Student: The target is a DUF4276 family protein from Bacteroidetes/Chlorobi group bacterium ChocPot_Mid.

Target sequence: MINKLYIFVEGNDDELFFKTIVIPILREKYSDIEIIQYAQMKKEKVELFILSINTLRFDYILLADIDFFKSVKQKKKYLETRFNNLNPELIYIVIREIESWYFAGISDEQSREFGIKPMKNTNDLVKEEFNLLYHKKFKSRIDFMLELLKDYSIKSAMQKNDSFAFFARNFLFE

Starting minibinder sequence: RPLPKEEREEREREANGGDSPADRKLLRLLRKFREFLLELAKKSSGGARRRARRVAERILKFLREN

Modelled complex:
Amino acid sequence: MINKLYIFVEGNDDELFFKTIVIPILREKYSDIEIIQYAQMKKEKVELFILSINTLRFDYILLADIDFFKSVKQKKKYLETRFNNLNPELIYIVIREIESWYFAGISDEQSREFGIKPMKNTNDLVKEEFNLLYHKKFKSRIDFMLELLKDYSIKSAMQKNDSFAFFARNFLFE
Amino acid sequence: RPLPKEEREEREREANGGDSPADRKLLRLLRKFREFLLELAKKSSGGARRRARRVAERILKFLREN
Repeated sequence: MINKLYIFVEGNDDELFFKTIVIPILREKYSDIEIIQYAQMKKEKVELFILSINTLRFDYILLADIDFFKSVKQKKKYLETRFNNLNPELIYIVIREIESWYFAGISDEQSREFGIKPMKNTNDLVKEEFNLLYHKKFKSRIDFMLELLKDYSIKSAMQKNDSFAFFARNFLFE
Repeated sequence: RPLPKEEREEREREANGGDSPADRKLLRLLRKFREFLLELAKKSSGGARRRARRVAERILKFLREN
């Protein structure tokens, strides 16, 4: 029997995170997992994708950044309006952006080894600030991101980022 | 007033056009969906059969156009 999950994410950085950190955990529940970058698609095609998944009785989730919205509730209402057939219970909001989830998995000790001042939490970490964290020791932004994922700690991430903790408690480890 | 991120991305995609990896994954799912509907139609009768065939036909049309 095939348990299939579709994970709708915005782009490449989200896909890398999910492939590396999230999907290995989910293979316990799902034999087939696909990542769909919805930023590559017209919204009508995303809607058709979701309709098809629901009709075939497969599972999906959708991840999106909080953006400039004042609350998770407001962002989810916007997404429900934008994508017909989207179930709001399957939406998980990233606060602030996926980069904050990348850095949340780093312990204070690992952060010091990277030459980066440890953060108590990453809830307010935005892409611009994230891009300033890596320095010449790291050959590129992608090399920095891969290094953050190498020894990633789920426990640390749940302690350091509230939106990741919510996602982990309500989807990953339910 | 700034556009939500999802709408900015849509504007960029429309300007660039073209076929994407995500679009190809949709087409694969739709072929699977059509196969499912045709099998369902074999096991159904009356309105349920007709409805399954009609939806399968609409999917085929979409696949040919994309």

All structures and effects on binding here are computed predictions, not measurements.

In the starting design, our first reference, binder Ala22 touches target Gln40 and Met41, binder Lys25 meets target Ile35, Ile36 and Phe49, and binder Arg28 pairs with target Glu34. How does A22G+K25R+R28K change binding?

Tutor: It is predicted to erode binding severely. No reliable pose emerges, so contacts cannot explain why. Glycine may loosen the binder's second helix, but no substitution is tested alone.

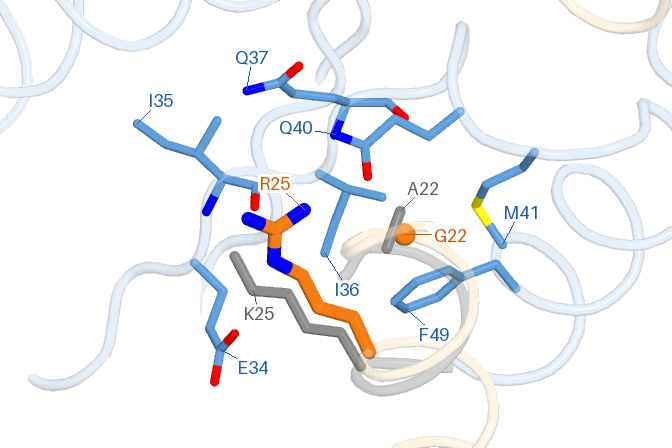
A22G and K25R overlaid on the reference pose near target Ile35, Gln40 and Phe49, with old side chains gray, new ones orange and target residues blue. The close-ups each come from a single predicted structure, whose polar contacts are dashed; the text goes by what most predictions agree on, which may be fewer bonds.

Student: Binder Glu9 lies against target Glu10 and Ala39, and binder Asp23 forms a salt bridge with target Lys45. Is E9H+D23W favourable or unfavourable?

Tutor: Strongly unfavourable, by prediction. The histidine hydrogen-bonds to target Glu10, and the tryptophan rests on target Lys45, Leu48 and Phe49. However, the binder shifts, losing that salt bridge and its Ser20 and Ala22 hydrogen bonds to target Gln40. The added bulk may displace useful polar contacts.

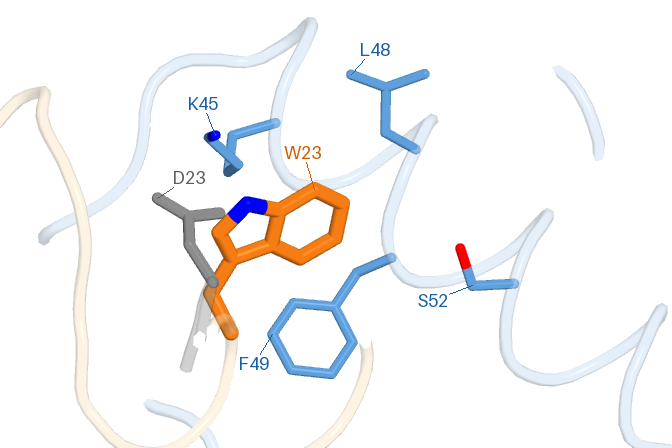
D23W beside target Lys45, Leu48 and Phe49, with the old binder overlaid on the new pose.

Student: Binder Leu29 nestles among target Tyr6, Phe49, Ser52, Leu56 and Phe58. Is the D23W+L29W mutant, which again replaces the partner of target Lys45, a weaker or stronger binder?

Tutor: Much weaker, the prediction suggests, with no dependable placement. Two large side chains on the same helix may be more than this surface can accommodate.

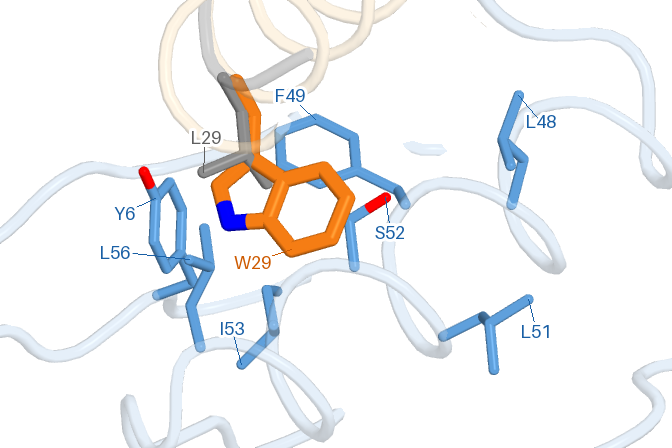
L29W overlaid on the reference pose among target Tyr6, Phe49, Ser52 and Leu56.

Student: Binder Arg13 hydrogen-bonds to the target backbone at Ala39 and Met41, while binder Leu26 touches target Met41, Lys45, Leu48 and Phe49. What does R13W+L26W do?

Tutor: It erodes predicted binding. In a shifted pose, binder Trp13 lies on target Gln40 and Met41 without the arginine's hydrogen bonds, and binder Trp26 keeps the leucine's neighbours except target Leu48. Lost bonds or awkward bulk could be responsible.

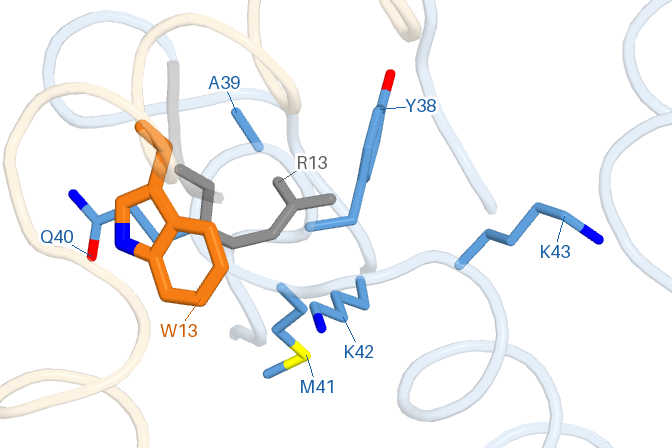
R13W near target Ala39, Gln40 and Met41.

Student: Binder Glu6 pairs with target Lys75 and touches target Leu79 and Arg82; binder Arg28 pairs with target Glu34. Does E6T+R28S help or hurt?

Tutor: It is computed to be unfavourable. Neither new residue keeps a lasting contact, and binder Pro2 and Pro4 come away from target Phe68. Giving up both salt bridges at once for short, neutral side chains may contribute.

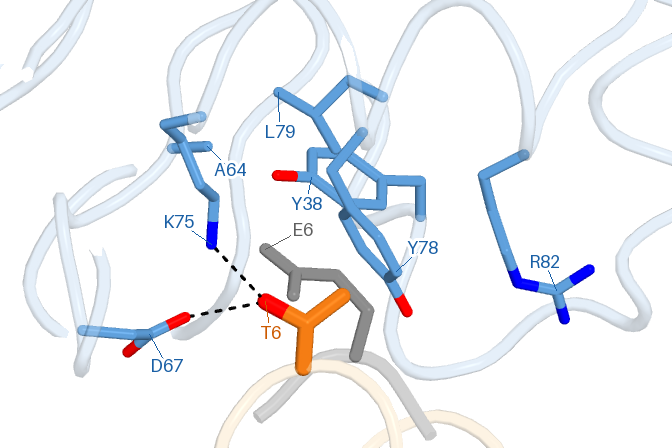
E6T near target Lys75, Leu79 and Arg82.

Student: Binder Lys5 forms salt bridges with target Glu10 and Asp65, and binder Glu9 touches target Glu10 and Ala39. Is the K5H+E9P mutant a weaker or stronger partner?

Tutor: Far weaker in the prediction, and its pose is uncertain. Mostly neutral histidine probably suits this acidic patch poorly, and proline may disrupt the binder's first helix.

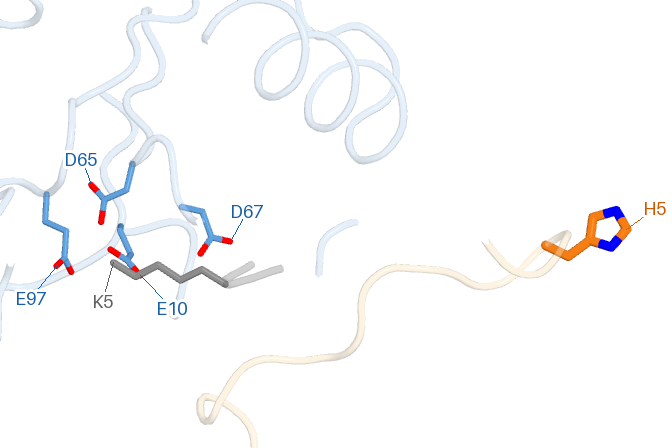
K5H overlaid on the reference pose near target Glu10, Asp65, Asp67 and Glu97.

Student: K5R+E9K+A22V changes those same positions, plus the alanine against target Gln40 and Met41. How does binding respond?

Tutor: Predicted binding falls sharply, with no trustworthy pose to explain it. Adding positive charge near the target's acidic patch does not guarantee a gain. Shape may matter too, or branched valine may crowd the alanine's site.

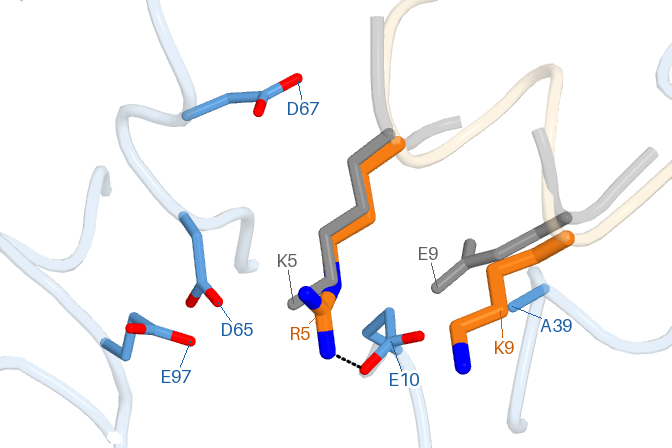
K5R and E9K near target Glu10, Ala39 and Asp65.

Student: Binder Glu6 reaches target Lys75, and binder Leu30 leans on target Leu48. Is E6D+L30A favourable or unfavourable?

Tutor: Unfavourable, as modelled. The binder moves, and the shorter aspartate bonds with target Tyr78 and Arg82 instead of Lys75. The alanine only grazes target Phe49, so reduced hydrophobic packing may be part of the cost.

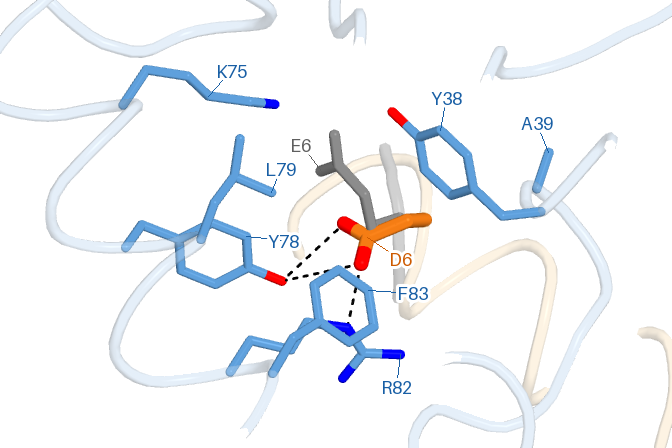
E6D near target Lys75, Tyr78 and Arg82.

Student: Binder Ser20, in a loop, and the backbone of binder Ala22 both hydrogen-bond to target Gln40. Does S20N+A22E make a weaker or stronger partner?

Tutor: Weaker, by prediction. The asparagine preserves the serine's bond. The glutamate touches target Gln37, Gln40 and Met41, but loses the backbone bond and sits near target Glu15, where like charges may repel.

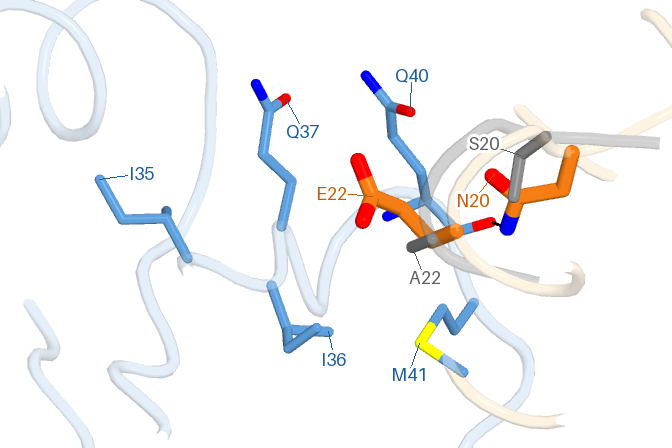
A22E and S20N near target Gln37, Gln40 and Met41.

Student: Binder Leu26 contacts target Met41, Lys45, Leu48 and Phe49, and binder Phe36 contacts target Leu56. How does L26F+F36A change binding?

Tutor: It boosts predicted binding, and this mutant becomes the reference. In an altered pose, binder Phe26 lies against target Ile36, Met41 and Phe49, while binder Ala36 still reaches target Leu56. Binder Leu29 and Leu30 gain hydrophobic contacts, though binder Arg13 loses its hydrogen bonds. The second helix probably seats better, through either substitution or both.

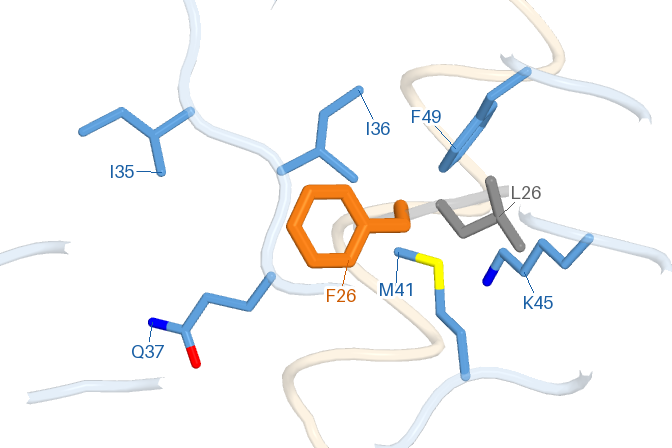
L26F near target Ile36, Met41 and Phe49, with the old binder overlaid on the new pose.

Student: Binder Glu6 and Glu10 pair with target Lys75 and Arg82, but also sit near acidic target Asp67 and Glu44. Is E6R+E10K favourable or unfavourable?

Tutor: Neither; it looks neutral in the prediction, so the reference stays. The pose changes and neither new residue holds a contact. Relieved repulsion may offset the lost salt bridges, or those bridges may contribute little here.

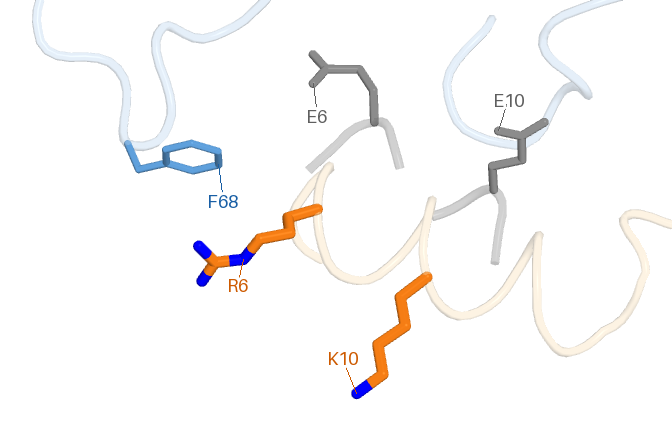
E6R and E10K with target Phe68, the old binder overlaid on the new pose.

Student: Binder Glu9 touches target Ala39 near target Glu10, and binder Lys25 now has no regular partner. Is the E9A+K25R mutant weaker or stronger?

Tutor: Stronger, as computed, making it the new reference. The alanine keeps its contact with target Ala39 while removing a like-charge pairing. The arginine forms a salt bridge with target Glu15 and hydrogen-bonds to the backbone of target Ile35, despite lying near target Lys19. Better charge matching probably helps. K25R also appeared in the first mutant, so that decline may reflect its companions or its context.

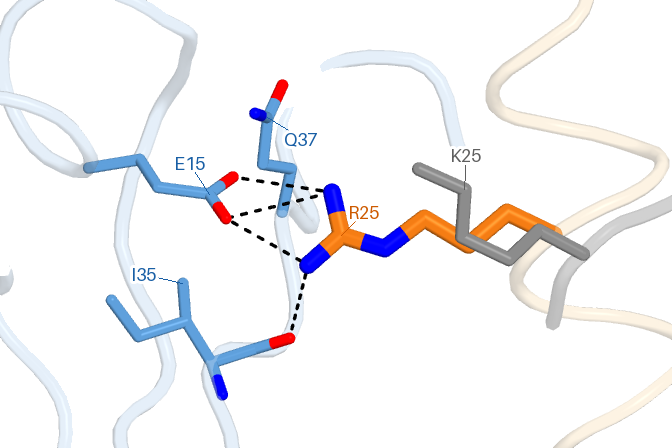
K25R near target Glu15, Ile35 and Gln37.

Student: Binder Leu37 and Leu40 both cover target Thr55 and Leu56, and binder Val55, on the third helix, touches target Leu51. What does L37Y+L40P+V55I do?

Tutor: It greatly erodes modelled binding. The binder repositions, its tyrosine meets target Leu51 instead, and the proline and isoleucine have no lasting contacts. Binder Arg25 also loses its salt bridge. Proline may distort the second helix, though the two larger side chains could share the blame.

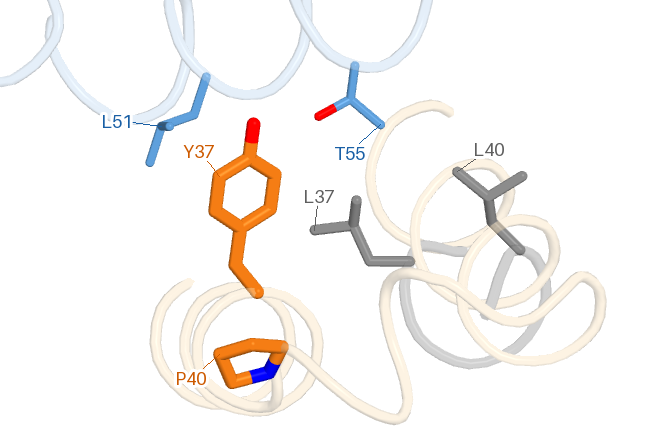
L37Y and L40P near target Leu51 and Thr55, with the old binder overlaid on the new pose.

Student: Binder Asp23 now only brushes target Gln40 and Lys45. Binder Phe33 touches target Tyr6, Phe49, Ser52, Ile53 and Leu56, and binder Phe62 meets target Glu44, Lys45 and Leu48. Does D23E+F33Q+F62V help or hurt?

Tutor: It is predicted to help, and becomes the reference. The longer glutamate pairs with target Lys45 and touches target Met41. The glutamine hydrogen-bonds to target Tyr6 and Ser52, while the valine retains target Lys45 and Leu48. The new polar bonds may outweigh the lost aromatic packing.

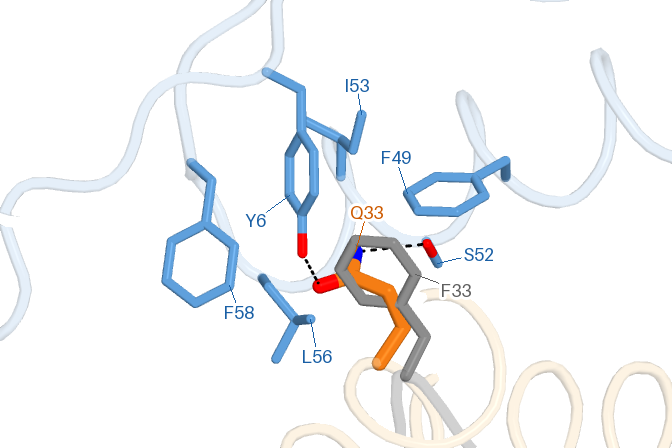
F33Q near target Tyr6, Phe49 and Ser52.

Student: Binder Gln33 makes those hydrogen bonds, and binder Leu37 rests on target Thr55 and Leu56. Is the Q33L+L37I mutant a weaker or stronger partner?

Tutor: Apparently neither, by prediction, and the reference is unchanged. Binder Leu33 trades the hydrogen bonds for contact with target Leu56 and Phe58, and binder Ile37 adds target Ser52. This partly polar, partly oily site seems to accept either chemistry.

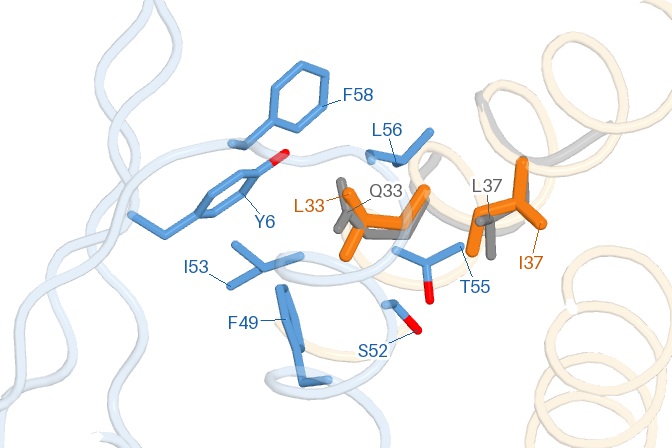
Q33L and L37I near target Tyr6, Ser52, Thr55 and Leu56.

Student: Binder Phe26 sits among target Ile36, Met41, Lys45, Val46 and Phe49, and binder Val55 touches target Leu51 and Ser52. How does F26W+V55D change binding?

Tutor: Predicted binding drops steeply. The tryptophan keeps only target Ile36 and Met41, suggesting it is too large for the pocket. The aspartate hydrogen-bonds to target Thr55, but placing a charge against target Leu51 may be costly.

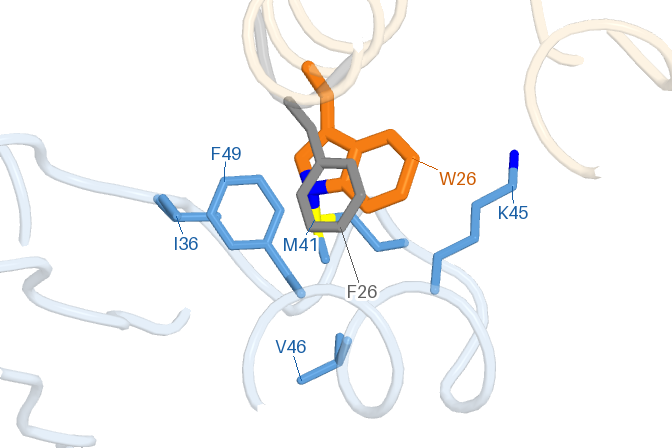
F26W near target Ile36, Met41, Val46 and Phe49.

Student: Which design is best overall?

Tutor: The reference carrying E9A+D23E+K25R+L26F+F33Q+F36A+F62V. Its predicted binding is far better than the starting design's, and its interface is modelled with confidence.

Final sequence: RPLPKEERAEREREANGGDSPAERRFLRLLRKQREALLELAKKSSGGARRRARRVAERILKVLREN

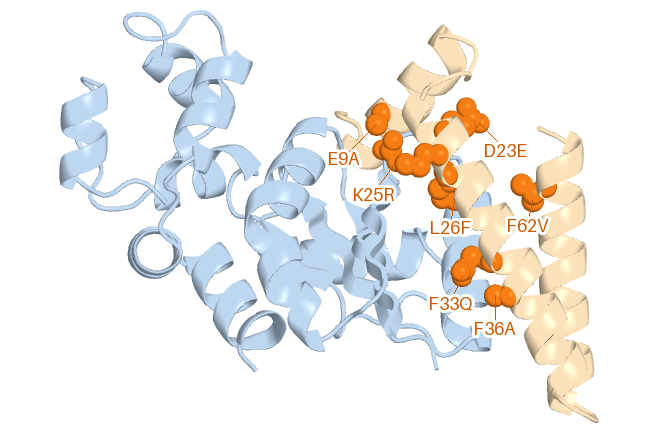
The final complex, with the target pale blue, the binder pale orange and side chains that differ from the start as orange spheres.

Student: What does this target want from a binder?

Tutor: The predictions favour a well-fitted hydrophobic face on the second helix. Binder Phe26, Leu29 and Leu30 gather around target Phe49, while binder Ala36, Leu37 and Leu40 cover target Leu56. Binder position 33 appears to accept glutamine or leucine. On the third helix, modest nonpolar residues, binder Val55, Ile59 and Val62, meet target Leu51 or Leu48.

Around that core, the favoured designs match charges: binder Lys5 with target Glu10, Asp65 and Glu97, binder Glu23 with target Lys45, and binder Arg25 with target Glu15. They have small alanines at binder positions 9 and 22.

The predictions argue against tryptophan at binder positions 13, 23, 26 and 29, proline within helices, and acidic side chains beside target Glu15 or Leu51. Since every mutant combines substitutions, each single-position preference remains an inference.